Designing a minibinder against a molybdopterin-dependent oxidoreductase

The binder covers a mixed surface of this molybdopterin-dependent oxidoreductase: an exposed tryptophan, a largely nonpolar helix near the chain's end, and neighbouring loops rich in acidic side chains. The binder has 78 residues and meets this surface mainly with its first and fifth helices.

Target sequence: MTDLETHEVPASVSTDDWRLQITGAVERPRQYTEGEIRESRLETFTQDFECVEGWVATGLDWKGVRVGTLLDEADPVDEGYGLVRSMDEGYACSFRLDRLRDAVVALEVDGEALPVEHGGPARLVPTDDGRDCWESVKWVTEIQISEEEPTKDDTASDIALSRID

Starting binder: SKRMLLKALMLMVKVARRKGYDFNDDEDAERVFEEAAKHKGEAARFVANLSPEERKKTLALLRQLAKDPHFNALLRHQ

Folding the sequences together gives this model.
């Protein structure tokens, strides 16, 4: 009886022809297929996943490419932000560039391909302490780099927070 | 904080959906608060410590946010 809550998979999510784009304030925009990412140097990190219900999935082994590795190929601005977008239309999270470089585009969890209900084919997973549970971006498809902080209308969490006012 | 209230609202929507509670019904709404407060973690403790006035405001937000597509997307990504 673990955290097995069913999270709906939006109709906009498709596992066919998945691509990850690096766009925006970069010298060399990039587009990667799953195969191209798997050919890069993949890293594994072990991290707990805590949900709002207080349950912790302990010792999850995420395997994927460090975002900084992909960004180095794209040659981004020195300082700035990344807006990480999902196939889940309208869903995006904003990250400071230094924080984003340490995140992983995970293709596997615990030695298995990431199931679609948990973000397959790829999920962006921050590696820092203090992250919010929603900052793990399922079905990631674009990392858009900018010099200026994305506006509060660009991320789902800021839009939701605006409703609380 | 607003961030903690957002987490509490996420917890309450998850509880309501799992249990089949309709938080537009006053008895079910009470059950949502009671069940959410039984969970572990900071969001549950936040719910448990709400005053009667805060519960009323929280319920109004819950009814509004449960329909909000951006809020529902947060639930999908957690």
């Amino acid at each position: 009886m673990t955290d097995l809550e069913t999270h709906e998979v939006p109709a906009s999510v498709s596992t066919d022809d998945w691509r990850l784009q690096i766009t925006g304030a970069v010298e060399r925009p990039r587009q990667y297929t799953e195969g191209e990412i798997r050919e890069s140097r993949l890293e594994t990190f072990t991290q707990d996943f805590e949900c709002v219900e207080g349950w912790v999935a302990t010792g999850l082994d995420w395997k994927g490419v460090r975002v900084g590795t992909l960004l180095d190929e794209a040659d981004p601005v020195d300082e700035g932000y990344g807006l990480v977008r999902s196939m889940d239309e309208g869903y995006a999270c904003s990250f400071r560039l230094d924080r984003l470089r340490d995140a992983v585009v995970a293709l596997e969890v615990d030695g298995e391909a990431l199931p679609v209900e948990h973000g397959g084919p790829a999920r962006l997973v921050p590696t820092d302490d203090g992250r919010d549970c929603w900052e793990s971006v399922k079905w990631v498809t674009e990392i858009q780099i900018s010099e200026e902080e994305p506006t509060k209308d660009d991320t789902a969490s800021d839009i939701a927070l605006s409703r609380i006012d | 904080s607003k961030r903690m209230l957002l987490k509490a609202l996420m917890l309450m929507v998850k509880v309501a959906r799992r249990k089949g509670y309709d938080f537009n019904d006053d008895e079910d709404a009470e059950r949502v608060f009671e069940e959410a407060a039984k969970h572990k973690g900071e969001a549950a403790r936040f719910v448990a410590n709400l005053s009667p006035e805060e519960r009323k405001k929280t319920l109004a937000l819950l009814r509004q946010l449960a329909k909000d597509p951006h809020f529902n997307a947060l639930l999908r990504h957690q």

Nothing here is measured in a lab: every structure is computed, and every outcome is a model's judgement of the interface. Each design is compared with the incumbent, the best so far. Edited residues always belong to the binder, and the partners they touch belong to the target.

We begin with Arg3 to Glu and Leu74 to Ala. Arg3, in the first helix, forms a salt bridge with Asp132; Leu74, in the fifth, nestles among Tyr91, Trp134, Ala156 and Ser157. Is predicted binding worse or better? Result: far worse. Glu3 trades the bridge for contact with Leu161, Ala74 only grazes the aromatic rings, and the binder's His77 loses hydrogen bonds. An underfilled pocket and charge repulsion could both contribute.

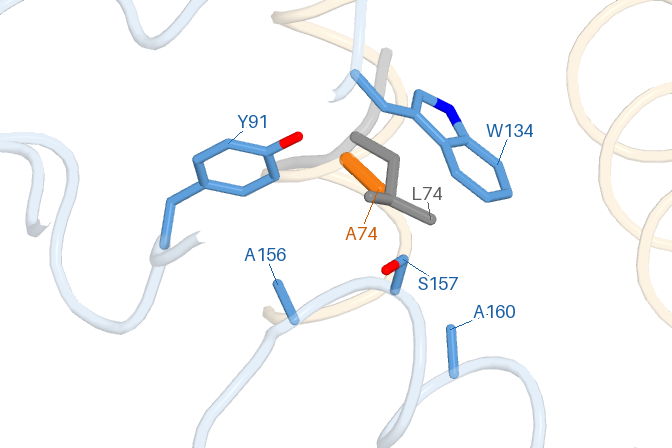
Leu74 to Ala near Tyr91 and Trp134, with the old side chain gray, the new one orange and target residues blue. Here and below, any dashes link polar atoms that lie close in one sampled model; some don't hold up in repeat predictions, and the text doesn't count them.

Next come Arg3 to Lys, at that same salt bridge, and Leu6 to Arg, where leucine lies against Trp134, Leu161 and Ile164. Would we regret ordering this design? Result: probably, as predicted binding worsens. Lys3 keeps the bridge, while Arg6 loses Ile164. A charge on this greasy patch is the likelier culprit, though neither edit is tested alone.

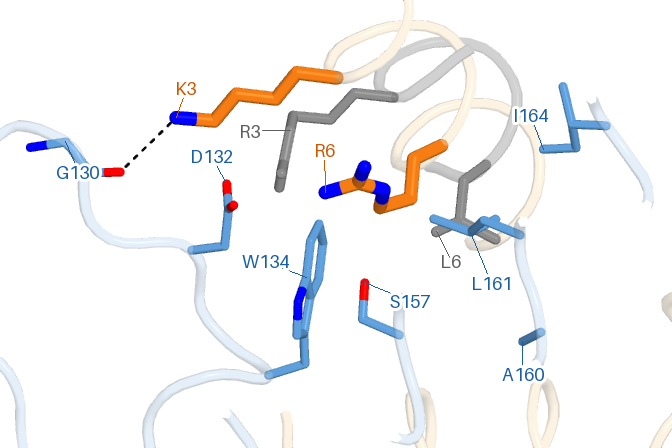
Leu6 to Arg and Arg3 to Lys, with target Asp132, Trp134, Leu161 and Ile164.

Take Leu11 to Phe, beside Glu53, with Leu74 to His, in the pocket by Tyr91 and Trp134. Would the modelled grip loosen? Result: yes, it would. Phe11 adds Val52 and Trp55, and His74 adds Ala160 and a hydrogen bond to the Ala156 backbone. These gains may not repay burying a polar ring, or the first helix's lost contacts elsewhere.

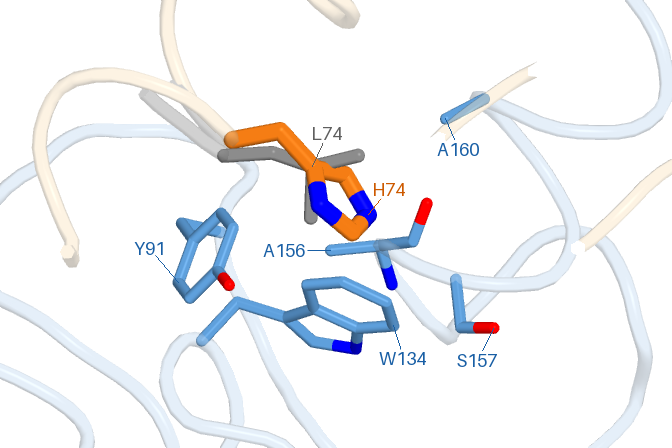
Leu74 to His among target Tyr91, Trp134, Ala156 and Ala160.

In the fifth helix, His70 touches Ala156 and Ile159, and the backbone of Leu75 hydrogen-bonds to His7. Do His70 to Tyr and Leu75 to Ile improve predicted binding? Result: yes, and both enter the incumbent. Tyr70 keeps the old partners and reaches Gly90, while Ile75 preserves the backbone bond. The larger ring plausibly covers more surface, but the credit belongs to the pair.

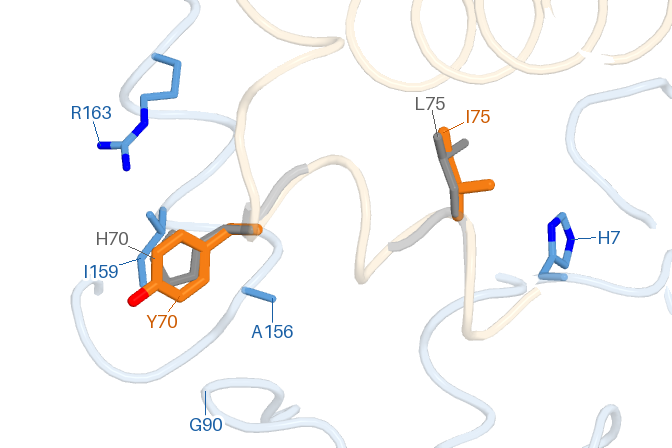
His70 to Tyr and Leu75 to Ile, with target His7, Gly90, Ala156 and Ile159.

Leu9, in the first helix, rests against Ile164. Would Leu9 to Met make the binder worse or better in the model? Result: neither, so leucine stays. Methionine touches the same residue, suggesting that either nonpolar chain serves.

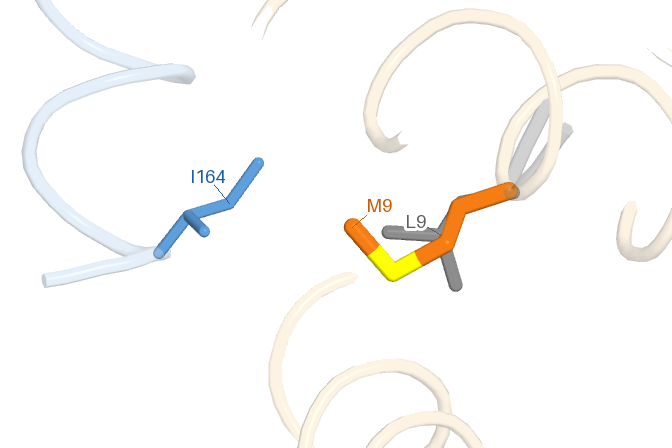
Leu9 to Met beside target Ile164.

Asp68, in a loop, pairs with Arg163, and Tyr70 covers Gly90, Ala156 and Ile159. Is predicted binding worse or better with Asp68 to Glu and Tyr70 to Lys? Result: worse. Glu68 retains the salt bridge, and Lys70 keeps its neighbours and hydrogen-bonds to the Gly90 backbone. Perhaps a flexible charged chain covers this patch less well than a ring, or the longer acid fits less comfortably.

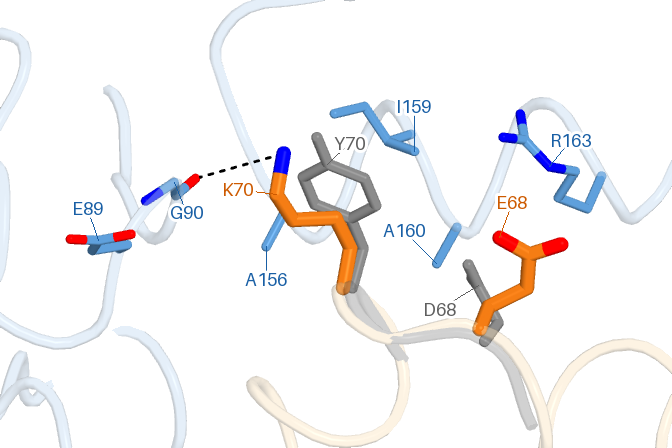
Tyr70 to Lys and Asp68 to Glu, with target Gly90, Ala156, Ile159 and Arg163.

Now consider Pro69 to Lys and His77 to Gln, both in the fifth helix. Pro69 has no lasting partner; His77 hydrogen-bonds to Asp88 amid Tyr91, Val137, Lys138 and Trp139. Would we regret this order? Result: no, predicted binding improves, and both edits carry forward. Lys69 merely brushes Glu89. Gln77 bonds to Ser86 instead of Asp88, reaches Trp134 and keeps backbone-mediated bonds with Arg123 and Lys138. Its flexible amide may suit this partly polar site better.

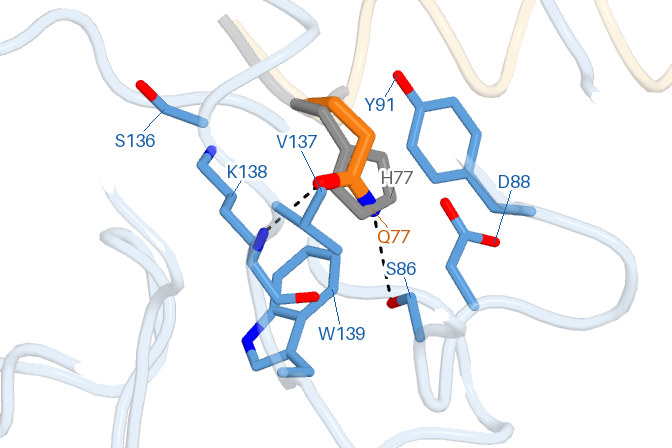
His77 to Gln, with target Ser86, Asp88, Tyr91 and Lys138.

Arg3 still bridges to Asp132. With Arg3 to Met alone, would the modelled grip loosen? Result: no, it tightens, and Met3 joins the incumbent. Methionine gives up the bridge and settles against Trp134 and Leu161. Covering nonpolar surface appears to be worth more than this ion pair, which the binder's Lys7 also makes.

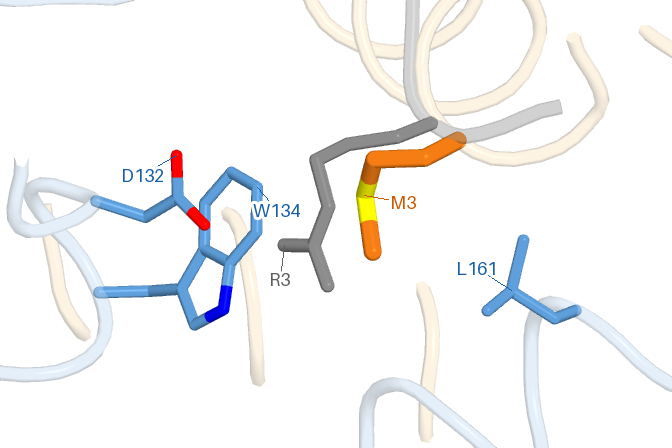
Arg3 to Met, with target Asp132, Trp134 and Leu161.

Leu74 remains among Tyr91, Trp134, Ala156 and Ser157. Does Leu74 to Val improve predicted binding? Result: no, it stays about the same, and leucine is kept. Valine reaches all the same partners, so it is apparently large enough for the pocket.

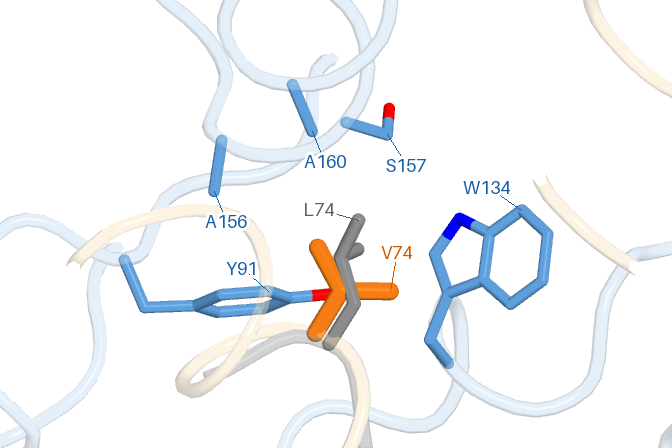
Leu74 to Val among target Tyr91, Trp134, Ala156 and Ser157.

Lys69 lies just within reach of Glu89. Would Lys69 to Glu be worse or better for computed binding? Result: neither, and lysine stays. Glu69 finds no stable partner. Indifference to charge reversal hints that Gln77 drove the earlier gain, although removing proline could also have helped.

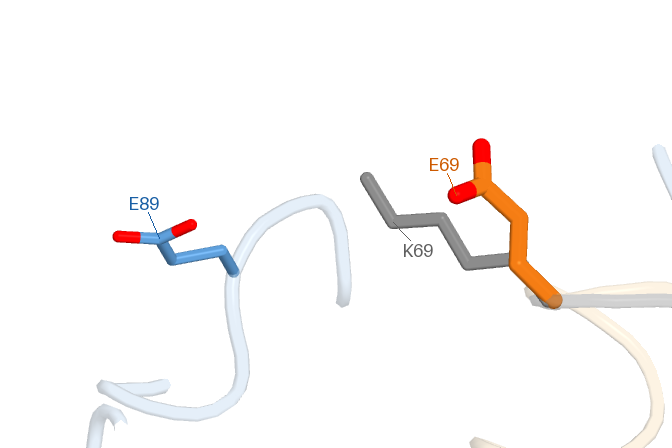
Lys69 to Glu near target Glu89.

At the start of the first helix, Lys2 leans on Leu161 and Ile164. Is predicted binding worse or better with Lys2 to Arg? Result: essentially unchanged, so Lys2 remains. Arginine leaves Ile164, bridges to Asp165 and hydrogen-bonds to the Leu161 backbone. Water probably competes for such bonds at the rim.

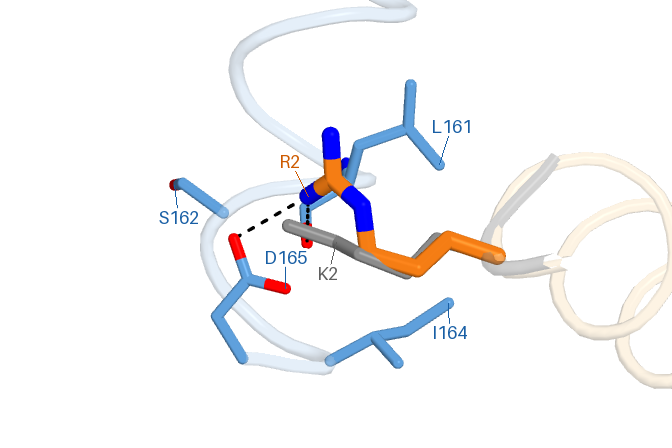
Lys2 to Arg, with target Leu161, Ile164 and Asp165.

Arg76, in the fifth helix, touches Pro10, bridges to Asp88 and bonds through its backbone to Lys138. Would we regret ordering Arg76 to Leu? Result: not really; predicted binding holds level, and the incumbent stands. Leucine keeps Pro10 and the backbone bond and adds Glu8, so the salt bridge seems dispensable.

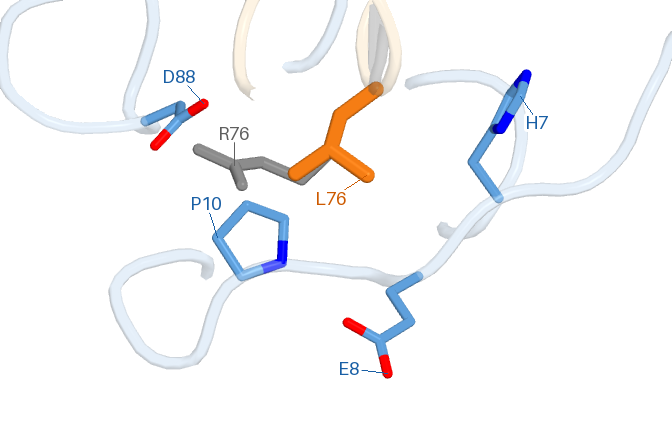
Arg76 to Leu, with target Glu8, Pro10 and Asp88.

Leu11 touches Glu53, and the terminal Gln78 lies against Val52 and Cys133. With Leu11 to Ala and Gln78 to Asn, would the modelled grip loosen? Result: yes. Ala11 still meets Glu53, and Asn78 adds Cys51 and a hydrogen bond to the Val52 backbone. However, the binder's Gln77 loses its bond to Arg123, so the shorter chains may shift the fit.

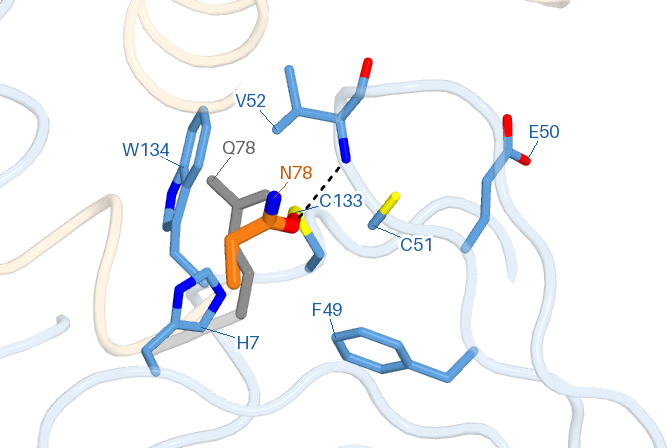
Gln78 to Asn, with target Cys51, Val52 and Cys133.

Try Leu74 to Ile, in the pocket by Tyr91 and Trp134, with Ile75 to Lys, where the backbone bonds to His7. Does predicted binding improve? Result: no, it falls sharply. Ile74 keeps its partners, but Lys75 loses the bond and scarcely reaches His7, and the binder's Met10 leaves Trp134. Since valine is tolerated at 74, suspicion falls on Lys75, though isoleucine's shape may also matter.

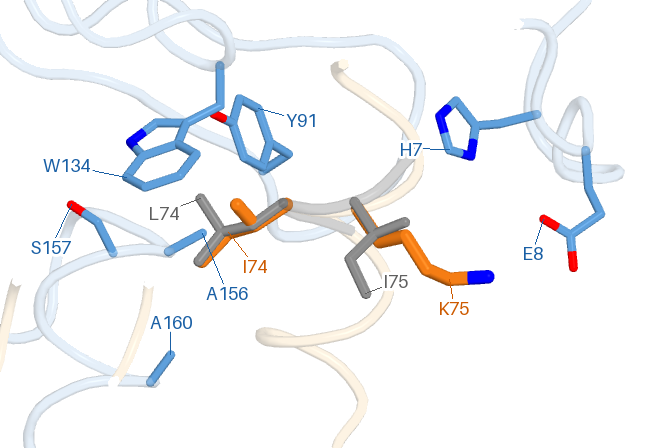
Leu74 to Ile and Ile75 to Lys, with target His7, Tyr91 and Trp134.

Ile75 has its backbone bond to His7, and Gln78 its contacts with Val52 and Cys133. Would Ile75 to His with Gln78 to Leu be worse or better in the model? Result: worse. Leu78 keeps its partners, but His75 has no steady contact, and the binder's Met10 and Lys14 leave Val52. A nonpolar residue at 75 may help position the backbone, though the pairing leaves this unproven.

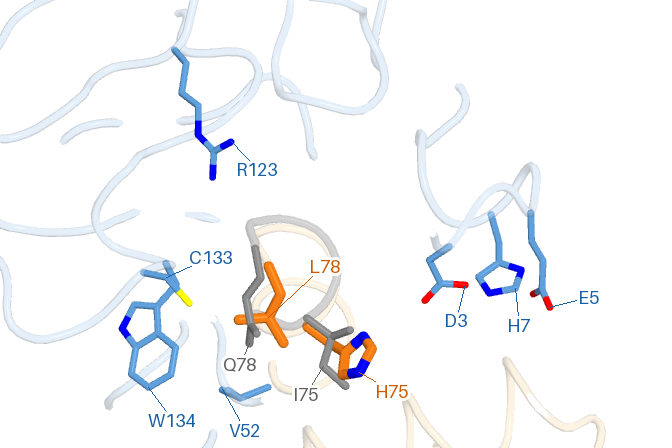
Gln78 to Leu and Ile75 to His, with target His7, Val52 and Cys133.

The best design overall carries Arg3 to Met, Pro69 to Lys, His70 to Tyr, Leu75 to Ile and His77 to Gln. It is predicted to bind far better than the starting binder, with a confidently modelled interface.

Final binder: SKMMLLKALMLMVKVARRKGYDFNDDEDAERVFEEAAKHKGEAARFVANLSPEERKKTLALLRQLAKDKYFNALIRQQ

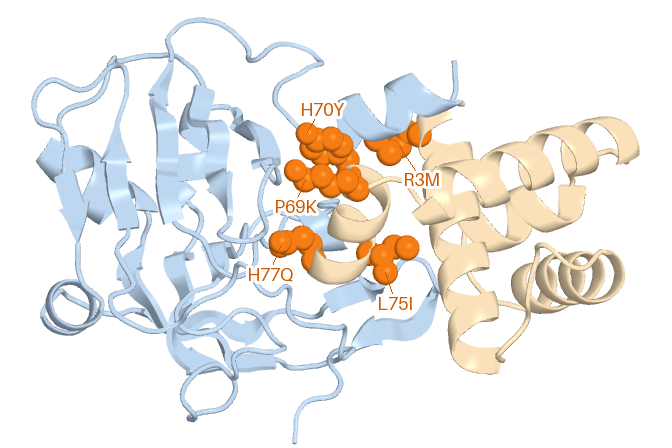
The final complex, with the target pale blue, the binder pale orange and side chains that differ from the start as orange spheres.

What, then, does this target want? The predictions favor nonpolar cover for its Trp134, Leu161 and Ile164, supplied by the binder's Met3, Leu6, Met10 and leucine or methionine at 9. In the fifth helix they favor tyrosine at 70, leucine or valine at 74, isoleucine at 75 with its backbone bond to the target's His7, and glutamine at 77 beside the target's Ser86. Binder positions 2, 69 and 76 tolerate the changes tried.

The predictions discourage charge at binder positions 6 and 70, alanine or histidine at 74, lysine or histidine at 75, and departures from Leu11 and Gln78, although all these warnings come from paired edits. On this surface, the model seems to value well-fitted nonpolar contact above an extra salt bridge or hydrogen bond.